# Nanobody variants against a DjlA N-terminal domain protein

The target is the co-chaperone DjlA N-terminal domain-containing protein from unclassified Candidatus Arthromitus.

Target sequence: MFLSLFTDRERDLFYTLSLHLIESDGIITGEEKTMLEGFKLESGRKLERIHGTPNEIISELSLSSDKIKNCILLELIYVALSDNNYTENERSIISKVVSEFDICDSKFREIFDWVTNLKGMYSKILELVNVR

Starting nanobody, numbered sequentially along the chain: DVQLVESGGGLVHPGGSLRLSCAASGRTFSLKAMGWFRQAPGKDREFVAAIILDIGVTYYADSVQGRFTISRDNDKNSVYLQMNSLKPEDTAVYYCAAFREYYFYYGPEDADYWGRGTQVTVSS

In silico complex, binder last:
Amino acid sequence: MFLSLFTDRERDLFYTLSLHLIESDGIITGEEKTMLEGFKLESGRKLERIHGTPNEIISELSLSSDKIKNCILLELIYVALSDNNYTENERSIISKVVSEFDICDSKFREIFDWVTNLKGMYSKILELVNVR
Amino acid sequence: DVQLVESGGGLVHPGGSLRLSCAASGRTFSLKAMGWFRQAPGKDREFVAAIILDIGVTYYADSVQGRFTISRDNDKNSVYLQMNSLKPEDTAVYYCAAFREYYFYYGPEDADYWGRGTQVTVSS
Repeated sequence: MFLSLFTDRERDLFYTLSLHLIESDGIITGEEKTMLEGFKLESGRKLERIHGTPNEIISELSLSSDKIKNCILLELIYVALSDNNYTENERSIISKVVSEFDICDSKFREIFDWVTNLKGMYSKILELVNVR
Repeated sequence: DVQLVESGGGLVHPGGSLRLSCAASGRTFSLKAMGWFRQAPGKDREFVAAIILDIGVTYYADSVQGRFTISRDNDKNSVYLQMNSLKPEDTAVYYCAAFREYYFYYGPEDADYWGRGTQVTVSS
């Protein structure tokens, strides 16, 4: 969605966090593969996995502008909700991002609600096209 | 304006299985999530599992992860809790809950509607 606004470094760091979220349950779904391909196409270049722990990557991203941090949070929630089981490990990573980005509870709730509703709208579109 | 009716509780031996059902009726179009909480005697009501109705994303308490499975049937406005490998510690009244909002963590104070509860007893 917003990867065109990120620097090349921010894209690689975001991509690495996305892989940490996806890998937390050990199974990569077809939806997650499609989403990762979307990130590569949107970036227009090869995305690189950055060495480091999730906490180190989050700490570097916390230096970005507030707008970029909000965009990164939104994209990460979208990644986490692409899995059918929203695990405590995924919620722990998202909570750490919210804390390190200094995003207040009201902004976090607004972004979370928006992403959940967007996912619901895509599910309705899939129902619509399947009736032929 | 929303009513929740649980069923499927009972007495089982340790290691056994039960399947709980919760049927929602009334203004169910307003519901965004449904789930299960439980309350043992002398304890607070605690989260067990939840499901986001329109996208099927599930949440589990750590104590039940891998043993319990929440599912939904949108045609019947119902959710189910399949409980496998039951332990004496799972003994409680199980309550169905329904939510008009999405939450990052689901707590009992967030629920808009409650069922009457169904007893689950795990005993040798």

All structures and binding outcomes here are computer predictions, not measurements.

## CDR3 against the target helices

The first variant makes Y102W and Y103Q in the starting design, the initial reference. Binder Y102 rests on target T116, while Y103 grazes target R109 and F112. By the model's reckoning, this variant is a much weaker binder than the reference. W102 lies against target F112 and D113 and hydrogen bonds to D113 and R109, and Q103 also bonds to R109. These added contacts do not explain the loss.

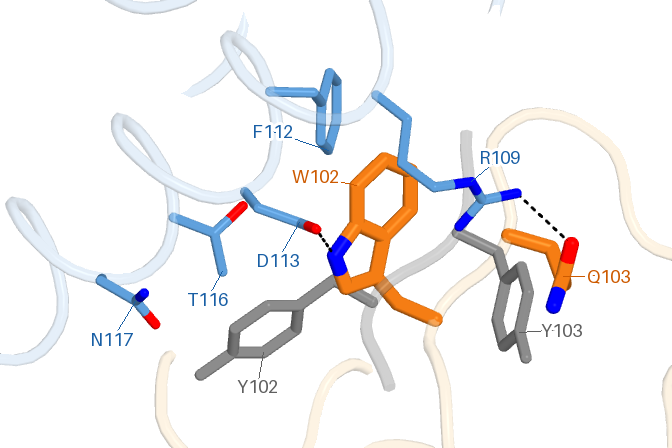
Y102W and Y103Q near target R109, F112 and D113, with old side chains in gray, new ones in orange and target residues in blue. Throughout, dashed lines are the polar contacts of just the one model drawn; the text follows the consensus of the predictions, so the two can differ.

Next come E101G and F104P. Binder E101 forms a salt bridge with target R109 but sits near the like-charged D113, and F104 lies against target Y86, R91, I94, F108 and F112. What this variant does to predicted binding is improve it, so both edits enter the reference. G101 makes no steady contact, and P104 nestles against target F108, R109 and F112. Binder Y102 now reaches target D113, and the Y60 backbone bonds to target R91. Relief of charge repulsion may help, as may a loop reshaped by glycine and proline.

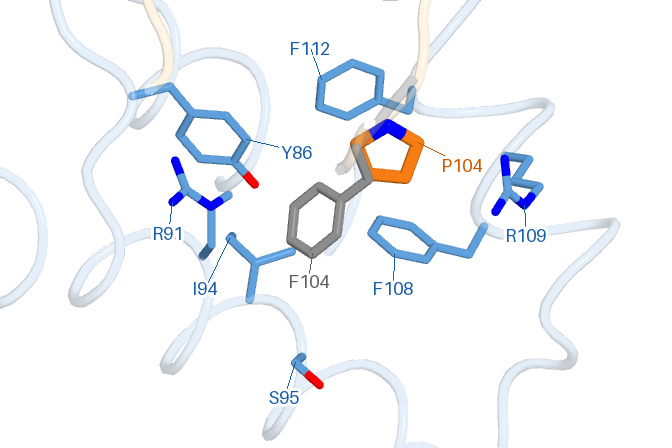
F104P among target Y86, R91, F108, R109 and F112.

P104L replaces that proline, alongside G107S at a binder position with no steady target contact. Under these edits, predicted binding is worse. L104 extends toward target Y86, R91, I94 and S95, keeping F108 but leaving R109 and F112, while S107 stays clear of the target. Losing proline's constraint or glycine's freedom could disturb the loop.

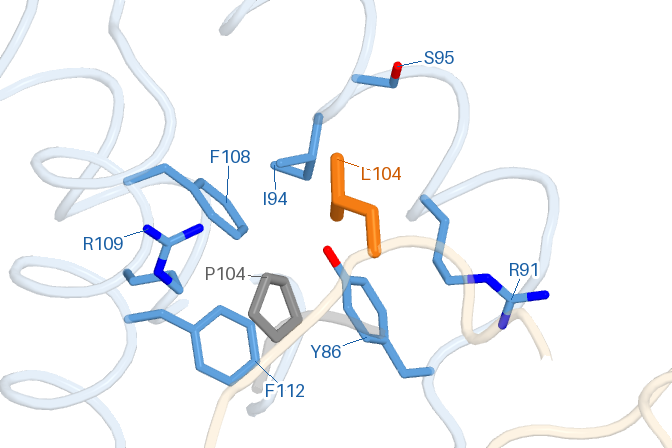
P104L with target Y86, R91, I94, S95 and F108.

## The CDR2 and CDR3 loops

G56D and T58N alter CDR2. Binder G56 brushes target N84, and T58 pairs backbone to backbone with target N84 and Y86, with a further hydrogen bond to the N84 backbone. Modelled binding deteriorates versus the reference. N58 keeps these bonds and D56 still only brushes N84, so the contacts offer no explanation.

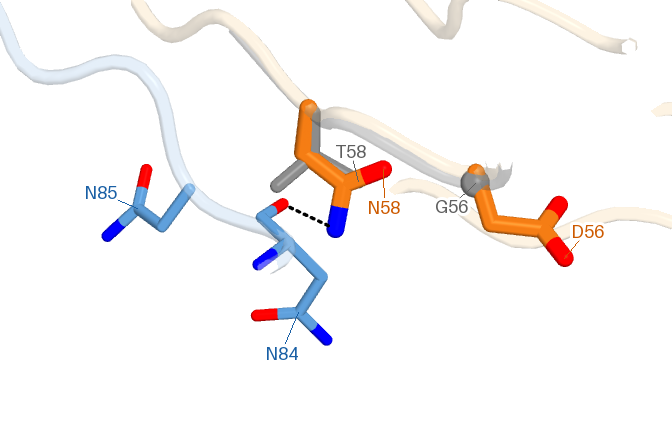
G56D and T58N beside target N84 and N85.

I55Q changes a binder residue that leans on target K119, and Y103V changes one that skims target R109 and F112. The model rates this variant a weaker binder than the reference. Q55 trades the K119 contact for a hydrogen bond to the target T116 backbone, while V103 remains peripheral. Isoleucine may be the better partner for the nonpolar stem of lysine, though the edits are not tested separately.

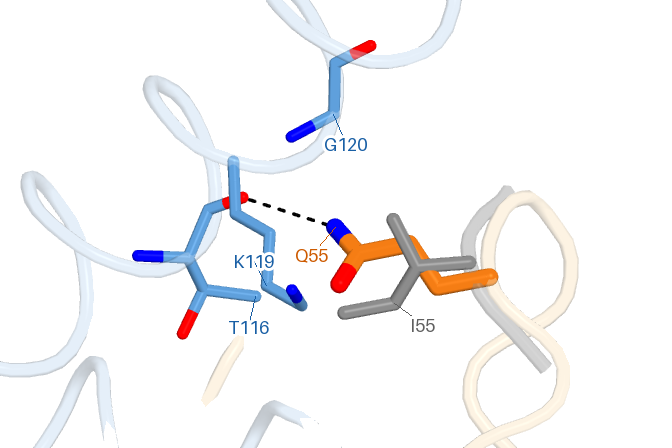
I55Q near target T116, K119 and G120.

Y103R and P104D put charges into CDR3, where Y103 lightly touches target R109 and F112 and P104 sits against those two and F108. The effect on predicted binding is essentially nothing, and the reference stays. R103 approaches the like-charged target R109, while D104 contacts target Y86, R91, F108 and F112. An acid near R91 might offset the repulsion. Evidently proline is not the only residue the model accepts at 104.

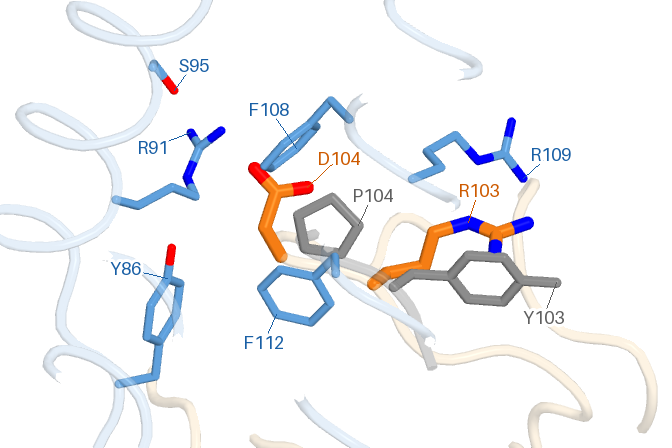
Y103R and P104D with target Y86, R91, F108, R109 and F112.

## CDR2 along the target's N84 loop

V57I and Y59H change two binder residues that rest on target Y86, with Y59 also touching R91. With these edits, binding is expected to be worse. I57 shifts to target L81 and N84, and H59 keeps only Y86. Reduced coverage of the Y86 ring is a plausible cost, since one partner leaves and the other shrinks.

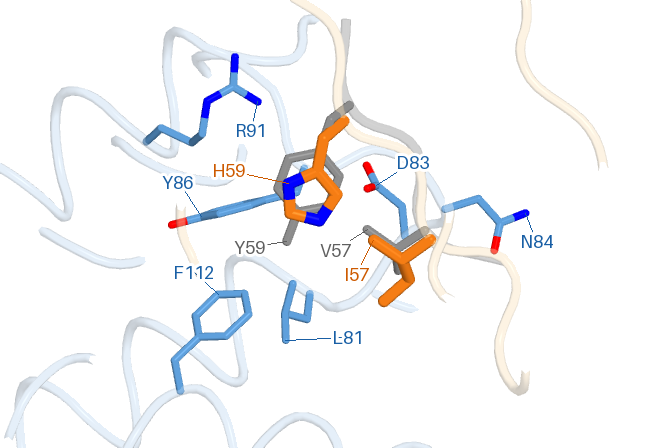
V57I and Y59H around target L81, N84, Y86 and R91.

D54T is paired with T58D. Binder D54 grazes target G120 and S123, and T58 holds the backbone pairing with target N84 and Y86. Predicted binding holds steady, and neither edit is carried forward. T54 has no steady contact, while D58 preserves the pairing and adds hydrogen bonds to target N85. Because the pairing uses main-chain atoms, it can presumably survive a change of side chain.

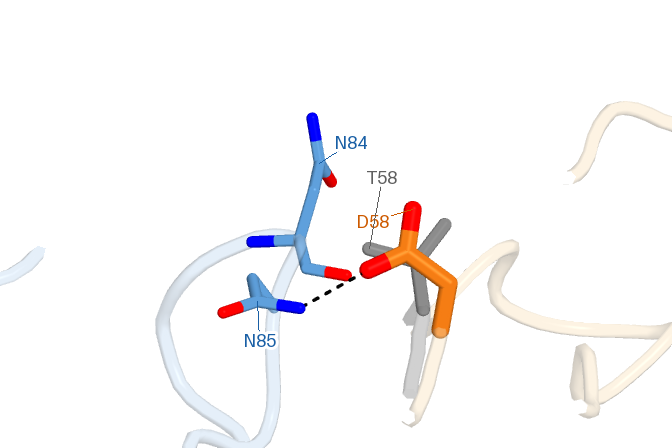
T58D beside target N84 and N85.

V57Y and P104W enlarge the binder residues that sit on target Y86 and on target F108, R109 and F112, respectively. By the model's estimate, this variant binds far more weakly than the reference. Y57 spreads over target A80, L81 and N84 through Y86, with hydrogen bonds that include one to E90. W104 covers the same target residues that F104 did. Despite all this contact, the large rings may keep the loops from seating well.

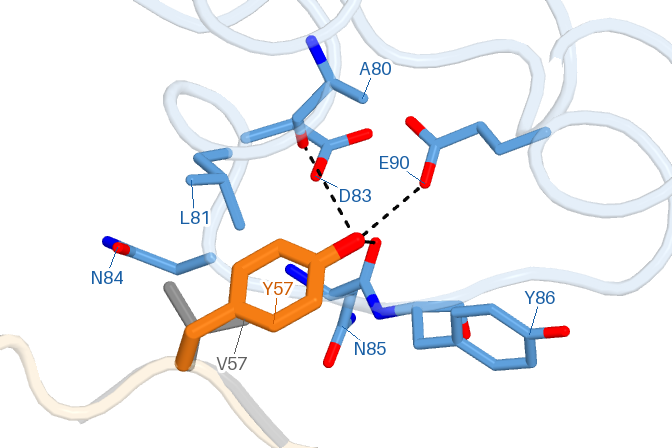
V57Y with target A80, L81, N84, N85, Y86 and E90.

D54G removes the binder side chain that skims target G120 and S123, and Y59R replaces the ring lying on target Y86 and R91. The variant sharply reduces predicted binding. G54 has no steady contact, and R59 leaves Y86 while staying against the positively charged R91. Lost aromatic contact and charge repulsion are likely contributors.

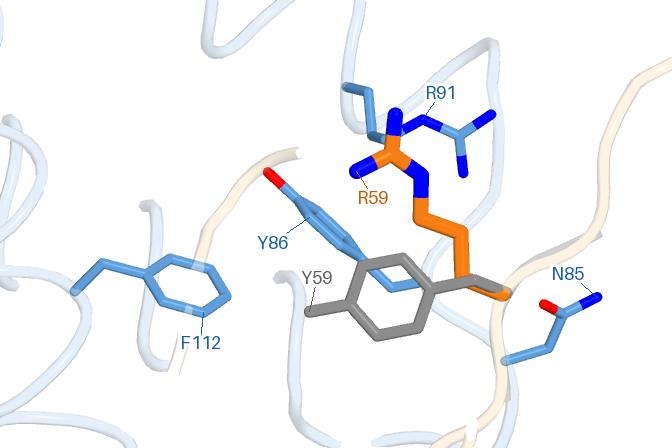
Y59R near target Y86, R91 and F112.

G56Y and Y59D revisit the binder's light touch on target N84 and its ring contact with target Y86 and R91. Under this pair, modelled binding is far worse. The model cannot place the nanobody reliably, so the new contacts are unknown. Histidine, arginine and aspartate at 59 all accompany losses, suggesting that the tyrosine ring matters, although each comes with a second edit.

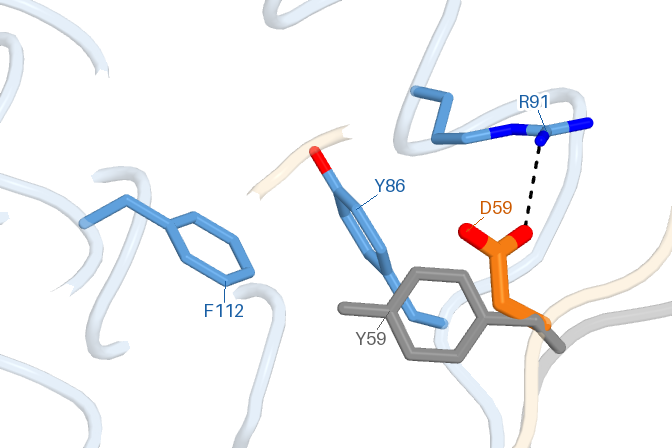
Y59D with target Y86, R91 and F112.

K32E reverses a CDR1 charge that just reaches target N117, and T58S trims the binder residue paired with target N84 and Y86. Predicted binding falls steeply versus the reference. S58 keeps its predecessor's hydrogen bonds and adds one to target N85, while E32 makes no steady contact. The contacts leave the loss unexplained, though an acid at 32 might be unwelcome in the vicinity of target D113.

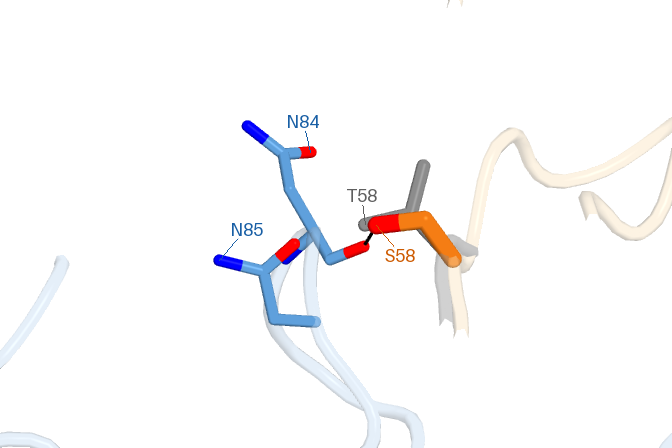
T58S beside target N84 and N85.

## Around target R109, D113 and T116

Y105G and D110R both concern target R109, which binder Y105 lies against and hydrogen bonds to, and which binder D110 barely reaches. The model judges this variant a far weaker binder than the reference. No trustworthy binding pose emerges. Removing a ring from R109 and putting a positive charge nearby could each contribute.

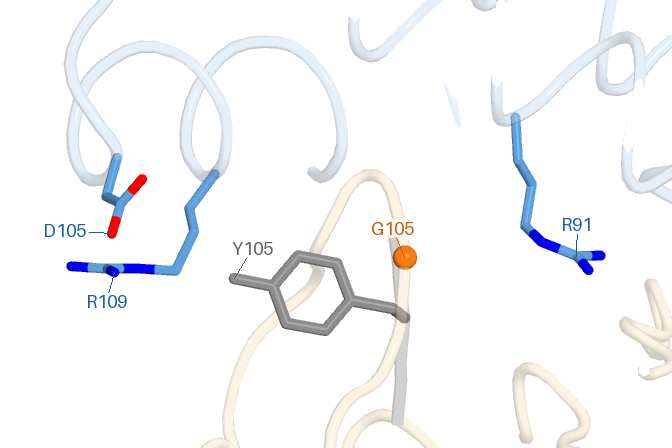
Y105G with target R91, D105 and R109.

I55T alters the binder's contact with target K119, and Y102H swaps the ring that spans target D113, T116 and N117. The predicted effect is to reduce binding. T55 still touches K119. H102 hydrogen bonds to D113 and keeps T116 but loses N117. Since tryptophan at 102 also accompanies a loss, tyrosine's particular fit may matter more than ring size alone.

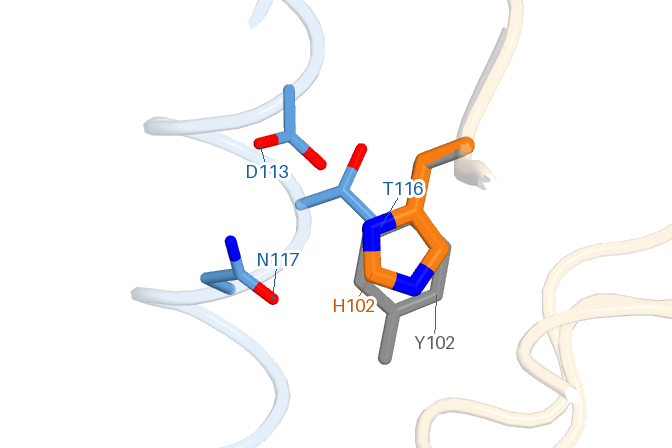
Y102H against target D113, T116 and N117.

I52L and D54N change binder I52, which rests on target T116, and D54, which brushes target G120 and S123. With these edits, predicted binding is better, and the variant becomes the reference. L52 only grazes target L81 and T116, while N54 hydrogen bonds to the T116 backbone. Elsewhere, binder K32 and D110 form salt bridges with target D113 and R109, respectively. Asparagine can donate a hydrogen bond where aspartate cannot, which may help seat CDR2, but its share of the gain is not isolated.

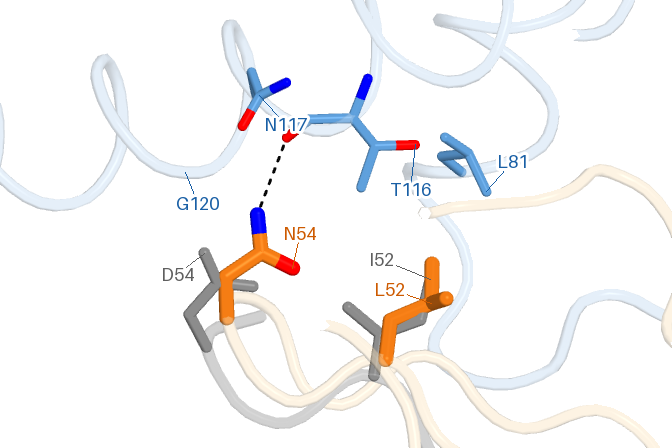
I52L and D54N near target L81, T116, N117 and G120.

## The design and its target

The best design carries I52L, D54N, E101G and F104P. It is predicted to bind far better than the start, with a confidently modelled interface.

Final sequence: DVQLVESGGGLVHPGGSLRLSCAASGRTFSLKAMGWFRQAPGKDREFVAAILLNIGVTYYADSVQGRFTISRDNDKNSVYLQMNSLKPEDTAVYYCAAFRGYYPYYGPEDADYWGRGTQVTVSS

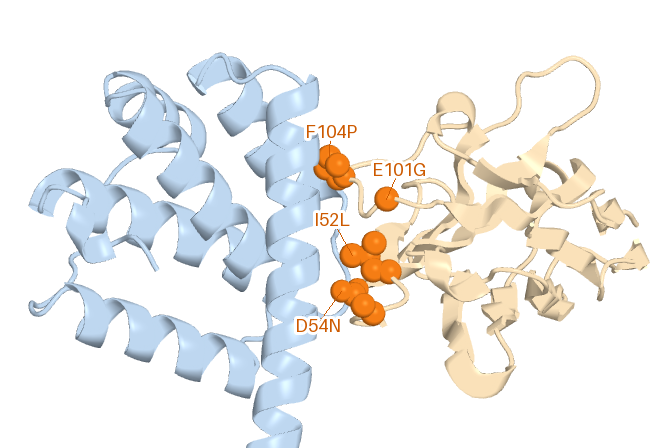
The whole final complex, with the target in pale blue, the binder in pale orange and the side chains that differ from the start as orange spheres.

At the target's N84 to Y86 loop, the predictions favor backbone pairing through binder position 58, flanked by a compact V57 and an aromatic Y59 on target Y86. Threonine serves at 58, and aspartate appears tolerated. Near target T116 and K119, they favor nonpolar I55 and a hydrogen bond donor at 54, paired with L52.

In CDR3, the favored arrangement has Y102 across target D113, T116 and N117, Y105 on target R109, and glycine at 101 with proline at 104, the latter against target F108 and F112. Complementary charges complete the interface, with binder K32 facing target D113 and binder D110 facing target R109.

The predictions argue against reversing those charges, replacing tyrosine at 59, 102 or 105, giving up G56, or adding bulk at 57 and 104. Extra contacts alone do not assure better predicted binding. Because every variant combines edits, these preferences at single positions remain inferences.